Side-chain swaps in a nanobody against 2-amino-4-hydroxy-6-hydroxymethyldihydropteridine diphosphokinase

The target is 2-amino-4-hydroxy-6-hydroxymethyldihydropteridine diphosphokinase, an enzyme of folate biosynthesis. The binder, a nanobody, addresses a site formed by two helical stretches and nearby loops. All structures and binding effects described here are computed predictions, and none is measured.

Target sequence: MTEAYLSLGSNIGNRLSNIQTAVDLLSQTAGTTICAVSQVYETQPVGGVPQDDFYNVALRIQTAQSALLLLDKLHDIEQSLKRVRHVHWGPRTIDLDILVFGNEVWSNDILTIPHREMANRRFVLEPLLDVVTNNRRQEVERLLASTTDTNWVRVVTGAKVENENI

Starting nanobody: QLQLVESGGGLVQPGGSLRLSCEASGFTFRIALMYWYRQAPGKQRELVAFIYSDGVTEYADSVKGRFTISRDNAKNTVYLQMNSLRPEDTAIYYCVTPLFLNGKLGDYWGKGTPVTVSS

Computed backbone of the complex, before any changes:
């Protein structure tokens, strides 16, 4: 079993419902347990393409899957929710990213772990702080304290992503 | 095993109403995303409506204001209330859900229920 951290984001359609559906589908993958779910955050989009504001959530999971097999499952979920909206070109309905996978380090065109955005982006780090264990907390706090990212991030009052393991 | 069984289709005059039902079994219904698709003769399948596990709904533009999707988690059933029916609503209506099976995410389709709207 490997402890992993995921980042989920949605900025199209019903953002909360898309994230909840992704969490529910992920819980169906064999040998995967969702151990913690962050608060729901609304976040300022980054990048050059005009976009609506995101909801972002972080997860801590335990999984028997390899990093590549987990990535394949996350890709399947992204494609499933994209097909529902019949979008051939344009923004994704849901983004699912692997932030950390045990102590593994990946650096290639297919997979980058630790995730590139984990080092600096508030929309990754602030939800992540909700779900990290004590041994990782200081590292996340240090990254938040040193970040140059000025994009806003705020908790969505009254929004919650349910975890069936609770 | 996994089953999606649609019912409630039939022949109806323009302006009439029908209520379709889809009874589900063999998976955890309460957390599932459920959709209605339809396929008219000679046309591609098209999404009609879908409902998230939390009850939030979305509709194709062609049916907004006339159709209502709903779910009853106690009965493992999703419904499509179709009002102000038009001849162009004539199609086979399918209940669909995405599920992981054998390690791969796929869409599972019911057998469909035919709806004919004609004078």
């Amino acid at each position: 079993m490997t402890e992993a951290y995921l980042s989920l984001g949605s900025n199209i359609g019903n953002r909360l419902s898309n994230i909840q559906t992704a969490v529910d589908l992920l819980s169906q993958t064999a040998g995967t347990t969702i151990c913690a779910v962050s608060q729901v955050y609304e976040t300022q989009p980054v990048g050059g393409v005009p976009q609506d504001d995101f909801y972002n959530v972080a997860l801590r999971i335990q999984t028997a899957q390899s990093a590549l097999l987990l990535l394949d499952k996350l890709h399947d979920i992204e494609q499933s929710l994209k097909r529902v909206r019949h979008v051939h070109w344009g923004p994704r309905t849901i983004d699912l990213d692997i932030l950390v996978f045990g102590n593994e380090v990946w650096s290639n065109d297919i997979l980058t772990i630790p995730h590139r955005e984990m080092a600096n982006r508030r929309f990754v780090l602030e939800p992540l702080l909700d779900v990290v264990t004590n041994n990782r907390r200081q590292e996340v706090e240090r990254l938040l304290a040193s970040t140059t990212d000025t994009n806003w991030v705020r908790v969505v009052t009254g929004a919650k992503v349910e975890n069936e393991n609770i | 095993q996994l089953q999606l069984v649609e019912s409630g289709g039939g022949l109806v005059q323009p302006g009439g109403s029908l209520r379709l039902s889809c009874e589900a079994s063999g998976f955890t219904f309460r957390i599932a995303l459920m959709y209605w698709y339809r396929q008219a003769p000679g046309k591609q399948r098209e999404l009609v409506a879908f409902i998230y596990s939390d009850g939030v709904t979305e509709y194709a533009d062609s049916v907004k204001g006339r159709f209502t999707i709903s779910r009853d988690n106690a009965k493992n059933t999703v419904y499509l209330q179709m009002n102000s029916l038009r001849p162009e609503d004539t199609a086979i209506y399918y209940c669909v859900t995405p599920l992981f099976l054998n390690g791969k995410l796929g869409d599972y389709w019911g057998k469909g229920t035919p709806v004919t709207v004609s004078s």

Numbering runs sequentially along each chain and follows no antibody scheme. At the start, the binder's CDR1 and CDR2 loops meet the target from Asn14 to Asp24, while CDR3 reaches from target Leu25 and Gln28 across to Lys73, Asp76, Ile77 and Arg83. Each trial makes a swap in the running best, which is initially the starting nanobody.

Trial 1. Q: What does Gly103Asn in CDR3 do? A: Predicted affinity increases, and the swap is carried forward. Glycine offers only a backbone hydrogen bond to target Lys73. Asparagine keeps it, rests against target Ala30, and hydrogen-bonds to the Ala30 backbone and to target Gln65. A short polar side chain appears to suit this spot, reaching groups that glycine cannot.

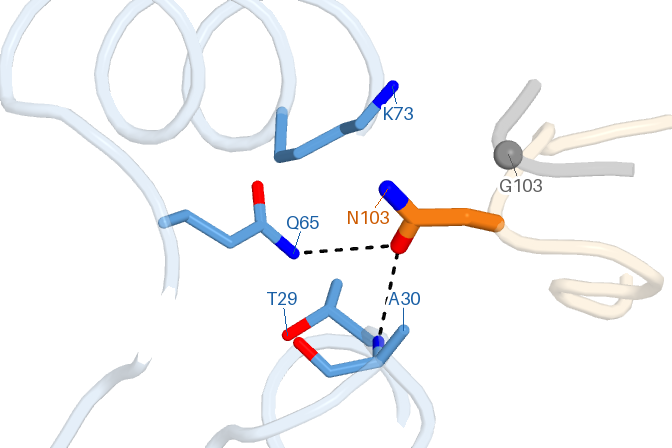
Gly103Asn, with the old residue in gray, the new side chain in orange, and target Thr29, Ala30, Gln65 and Lys73 in blue. In every panel, a dashed line is a polar contact in that particular model; the text counts only contacts that most of the models share.

Trial 2. Q: How does Asp54Tyr in CDR2 fare? A: It comes out far behind in the prediction, so Asp54 stays. Aspartate hydrogen-bonds to target Ser17, whereas tyrosine lies against target Gln20. Binder Glu58 also loses a hydrogen bond to target Asn14. The bulky ring probably unsettles a polar patch better served by a small side chain.

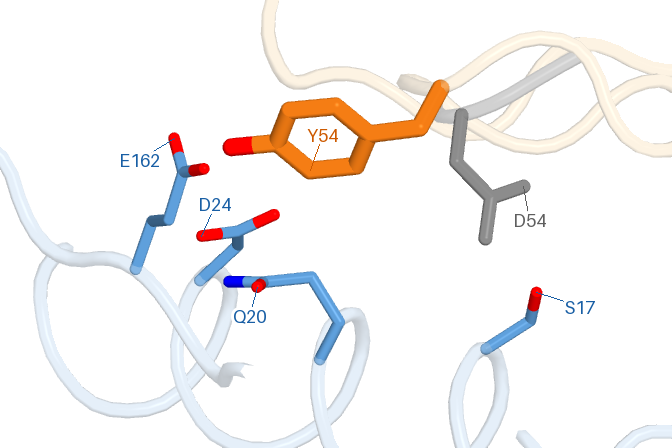
Asp54Tyr beside target Ser17, Gln20, Asp24 and Glu162.

Trial 3. Q: What follows from Arg30Ser in CDR1? A: Predicted affinity is about the same, and the running best keeps Arg30. Arginine forms a salt bridge with target Glu164, while serine makes no lasting contact. That bridge seems to contribute little, perhaps because water competes well for both charges.

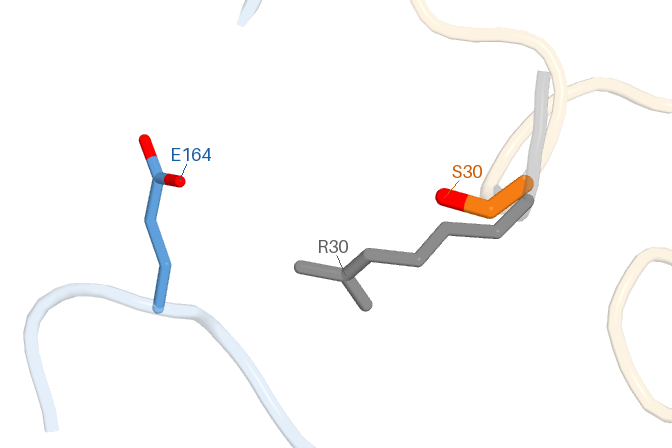
Arg30Ser with target Glu164.

Trial 4. Q: What is the effect of Asn103Val in CDR3? A: The modelled interface deteriorates sharply, and Asn103 remains. The variant cannot be placed reliably on the target, so there are no new contacts to compare with asparagine's bonds to target Ala30, Gln65 and Lys73. Valine has no polar side-chain group, and its branching next to the backbone may resist a loop shape that glycine and asparagine adopt easily.

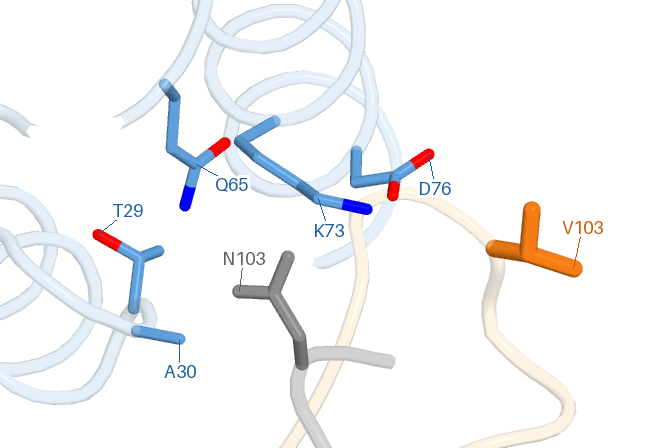
Asn103Val laid onto the earlier design's pose, with target Thr29, Ala30, Gln65, Lys73 and Asp76.

Trial 5. Q: How does the complex respond to Leu33Trp in CDR1? A: Predicted affinity is much lower, so the swap is dropped. Leucine touches target Thr21, and tryptophan extends that contact to target Leu81 and Val84. Elsewhere, binder Ser53 gains a hydrogen bond to target Asp24, and binder Asn103 shifts its packing from target Ala30 to Lys73. These contacts do not explain the loss, though the large ring may crowd the interface and change how the binder sits.

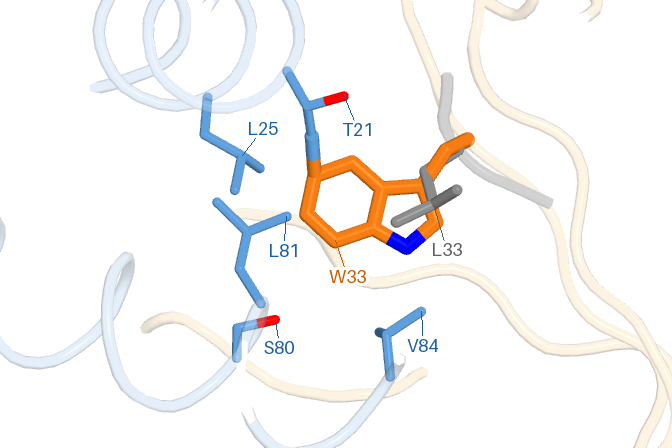
Leu33Trp among target Thr21, Leu25, Ser80, Leu81 and Val84.

Trial 6. Q: What happens with Asp54Ile in CDR2? A: Predicted affinity decreases, and aspartate is retained. Isoleucine sits against target Ser17, but its side chain cannot hydrogen-bond to it. As with tyrosine, the bond from binder Glu58 to target Asn14 disappears, suggesting that hydrophobic bulk here disturbs the surrounding polar contacts.

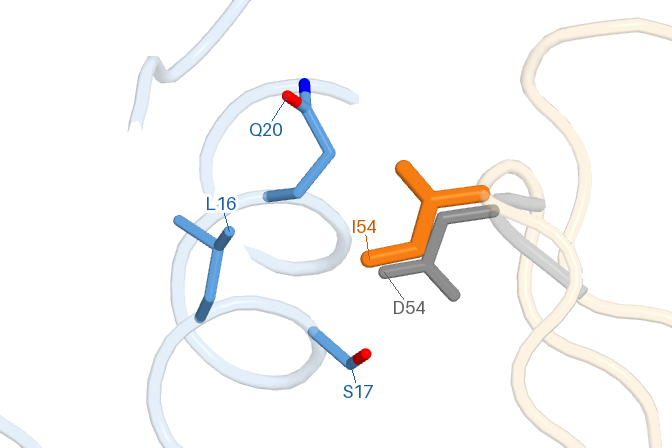
Asp54Ile near target Leu16, Ser17 and Gln20.

Trial 7. Q: What does Asn103Pro in CDR3 bring? A: The swap is predicted to destabilize the complex severely and is discarded. No dependable binding arrangement emerges. Proline lacks both asparagine's polar side chain and a backbone NH, and it restricts the chain's rotation. It plausibly distorts the part of the loop that hydrogen-bonds to target Lys73.

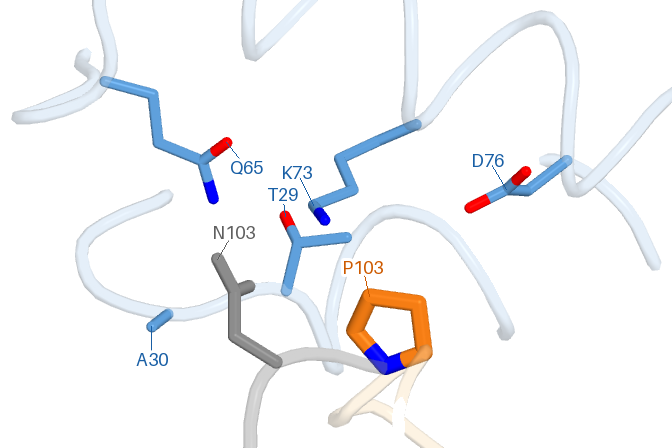
Asn103Pro overlaid on the earlier design's pose, with target Thr29, Ala30, Gln65, Lys73 and Asp76.

Trial 8. Q: How does Pro98Glu in CDR3 compare with the running best? A: It falls far behind in the prediction, so Pro98 stays. Proline only grazes target Leu25 and Ser80, yet the glutamate variant finds no convincing position on the target. Proline may be holding CDR3 in shape, or a charge may be costly beside the hydrophobic Leu25. The contacts cannot distinguish these explanations.

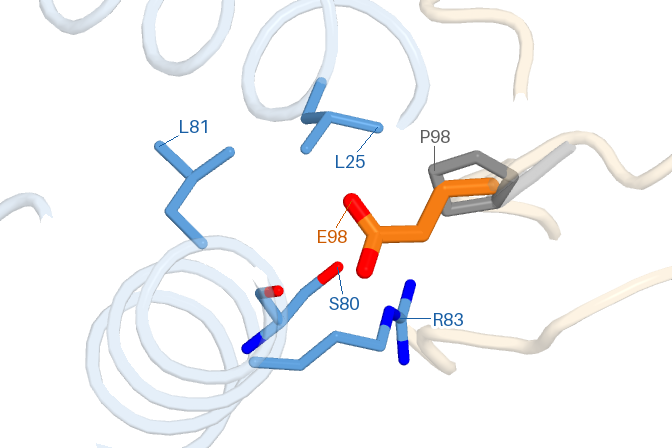
Pro98Glu laid onto the earlier design's pose, with target Leu25, Ser80, Leu81 and Arg83.

Trial 9. Q: What comes of Phe100His in CDR3? A: Predicted affinity decreases steeply, and the running best is unchanged. Phenylalanine nestles among target Leu25, Gln28, Thr29, Lys73 and Ile77, with a backbone hydrogen bond to Gln28. With histidine, the binder's placement becomes uncertain. The smaller, more polar ring is probably a poor match for the nonpolar surface between the helices.

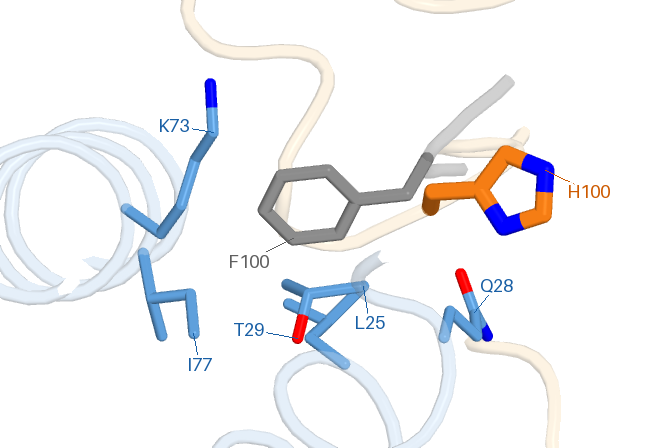
Phe100His overlaid on the earlier design's pose, with target Leu25, Gln28, Thr29, Lys73 and Ile77.

Trial 10. Q: What does Ser53Arg in CDR2 do? A: It is predicted to stabilize the complex and joins the running best. Serine scarcely reaches target Gln20 and Asp24. Arginine lies along both and forms salt bridges with target Asp24 and Glu164. A long, positive side chain apparently suits this acidic patch well enough to outweigh the loss of binder Asp54's hydrogen bond to target Ser17.

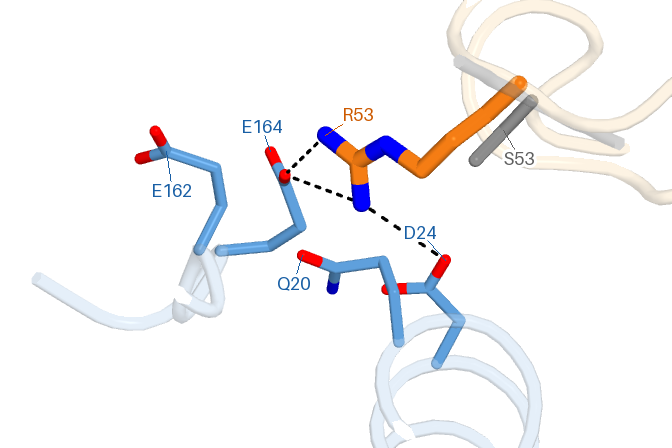
Ser53Arg with target Gln20, Asp24, Glu162 and Glu164.

Trial 11. Q: How does Leu105Phe in CDR3 fare? A: It comes out roughly level in the prediction, and Leu105 is kept. Both side chains contact target Asp76 and Ser80, but phenylalanine trades target Ile77 for Leu25. Binder Asp54 regains its bond to target Ser17, while binder Asn103 loses its bond to target Gln65. The changes seem to cancel, with either hydrophobic residue serving here.

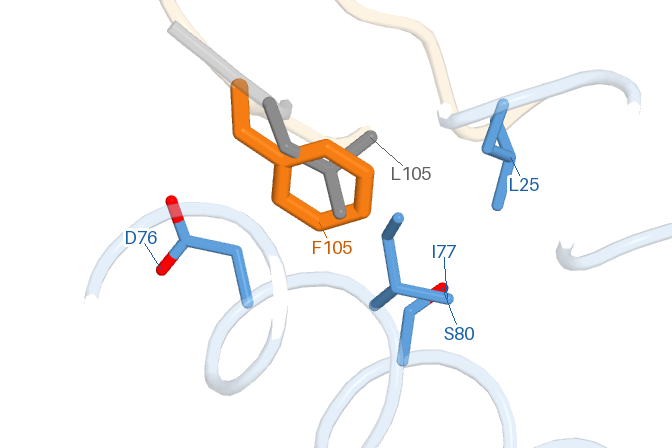
Leu105Phe beside target Leu25, Asp76, Ile77 and Ser80.

Trial 12. Q: What is the effect of Tyr52Ala in CDR2? A: Predicted affinity is lower, so tyrosine stays. Tyrosine leans on target Ser17 and hydrogen-bonds to target Asn18, whereas alanine only brushes Ser17. Binder Val56 picks up contact with Ser17, but this apparently cannot replace the ring and its hydrogen bond.

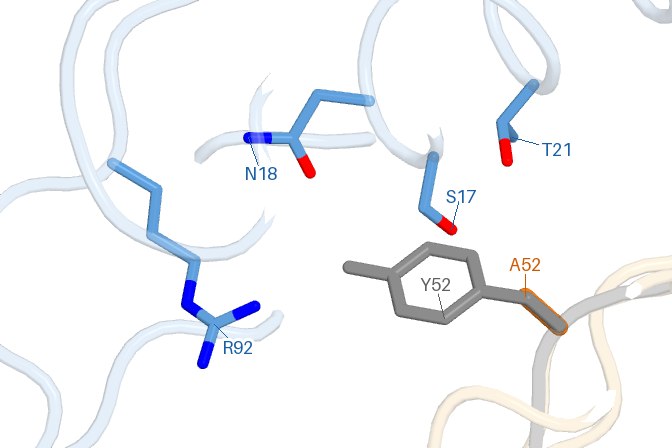
Tyr52Ala near target Ser17, Asn18, Thr21 and Arg92.

Trial 13. Q: What follows from Tyr59Phe in CDR2? A: Predicted affinity is essentially unchanged, and the swap is not adopted. Tyrosine makes only glancing contact with target Trp89, and phenylalanine has no persistent partner on the target. The hydroxyl seems to matter little at this edge of the interface.

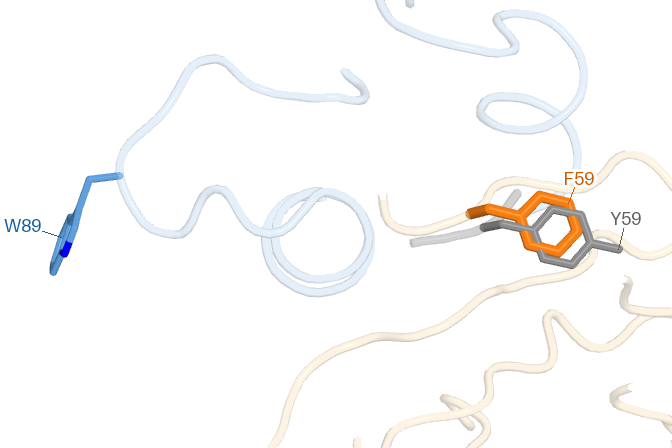
Tyr59Phe with target Trp89.

Trial 14. Q: What happens with Tyr52Val in CDR2? A: The modelled interface deteriorates greatly, and Tyr52 again remains. Valine skims target Ser17 and Thr21 and loses the hydrogen bond to target Asn18. Like alanine, it probably lacks the reach and polarity this position needs. The contacts do not show why its penalty is larger.

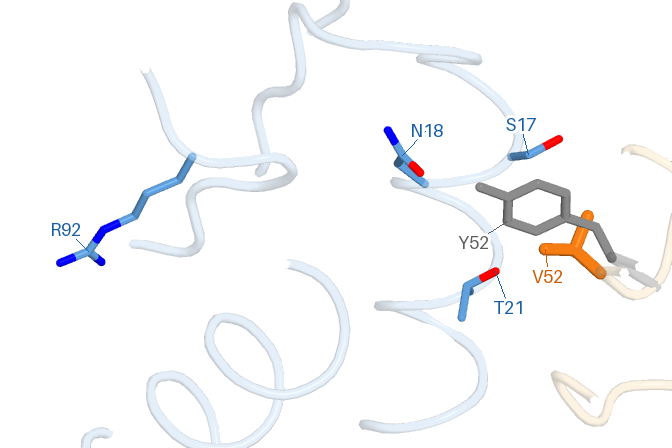
Tyr52Val beside target Ser17, Asn18, Thr21 and Arg92.

Trial 15. Q: What comes of Phe100Trp in CDR3? A: The modelled interface improves, and this variant becomes the running best. Tryptophan keeps the packing against target Gln28, Thr29, Lys73 and Ile77 and adds target Asp76. It hydrogen-bonds to the backbone of target Leu25, while phenylalanine's packing there and its backbone bond to Gln28 are gone. A large aromatic ring with a hydrogen-bond donor seems to fit well, and the histidine result suggests that a donor alone is insufficient. Nearby, binder Lys104 gains packing and a salt bridge with target Asp76, and binder Leu105 reaches target Leu25. Binder Asn103 loses its bonds to target Ala30 and Gln65, so the gain may reflect a resettling of the whole loop.

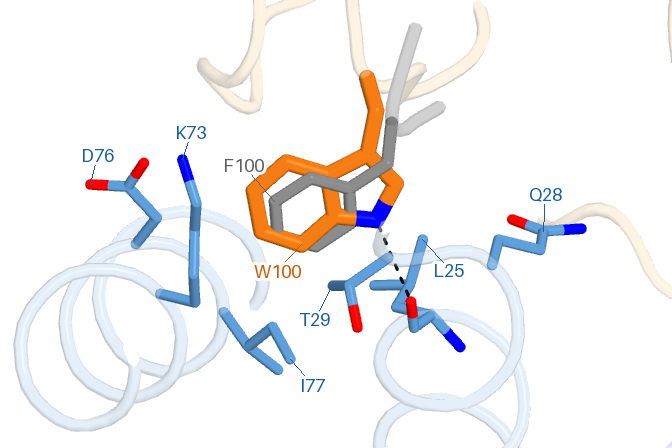
Phe100Trp among target Leu25, Gln28, Thr29, Lys73, Asp76 and Ile77.

Trial 16. Q: How does the complex respond to Lys104Asp in CDR3? A: Predicted affinity is far lower, and lysine is retained. Lysine lies against target Asp76 and forms a salt bridge with it, while aspartate makes only faint contact with target Lys73. Asp76 also loses its packing with binder Trp100 and its hydrogen bond with the backbone of binder Leu105. Repulsion between like charges probably pushes this stretch of CDR3 away.

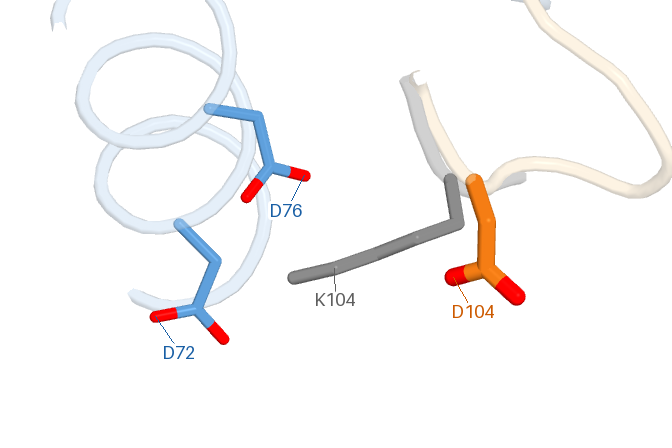
Lys104Asp with target Asp72 and Asp76.

Trial 17. Q: What does Asn103Asp in CDR3 bring? A: Predicted affinity holds about steady, and Asn103 stays. Both residues rest against target Lys73 and hydrogen-bond to it through their own backbone. With Trp100 present, the similar shape of asparagine and aspartate seems to matter more than their charge, which also fits the losses with valine and proline.

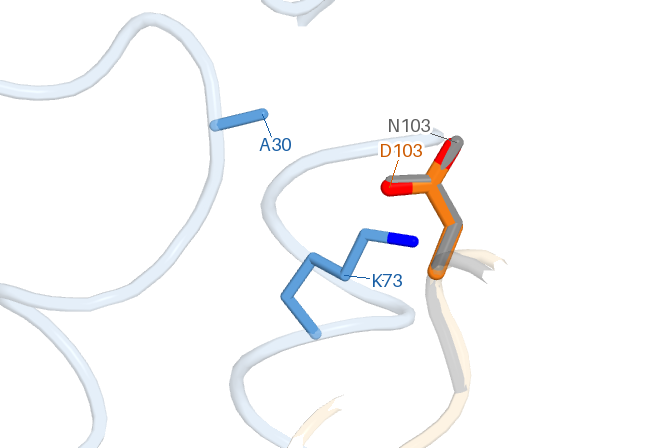
Asn103Asp near target Ala30 and Lys73.

The best design overall is Ser53Arg + Phe100Trp + Gly103Asn. It comes out far ahead of the starting nanobody in the prediction, and its interface is modelled with confidence.

Final nanobody: QLQLVESGGGLVQPGGSLRLSCEASGFTFRIALMYWYRQAPGKQRELVAFIYRDGVTEYADSVKGRFTISRDNAKNTVYLQMNSLRPEDTAIYYCVTPLWLNNKLGDYWGKGTPVTVSS

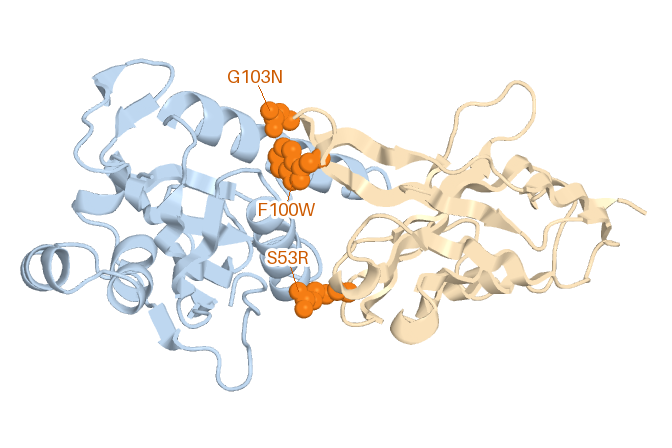
The whole final complex, with the target in pale blue, the binder in pale orange, and the side chains that differ from the start as orange spheres.

Against this target, the predictions favor a CDR3 that spans both helical stretches. That means a large aromatic at binder position 100, preferably tryptophan, a positive side chain at 104 facing target Asp76, and leucine or phenylalanine at binder position 105. They also favor keeping binder Pro98 and a short polar residue, asparagine or aspartate, at 103. In CDR2, they favor Arg53 for target Asp24 and Glu164, binder Tyr52 for target Ser17 and Asn18, and the binder's small, polar Asp54. Binder Tyr35, Tyr37, Leu47 and Phe50 cover the patch at target Val84 and His86, and binder Asp107 pairs with target Arg83, though no trial tests these contacts. Binder positions 30 and 59 appear indifferent to the swaps tried.

On the binder, the predictions argue against tryptophan at 33, small aliphatic residues at 52, hydrophobic bulk at 54, acidic residues at 98 or 104, histidine at 100, and valine or proline at 103.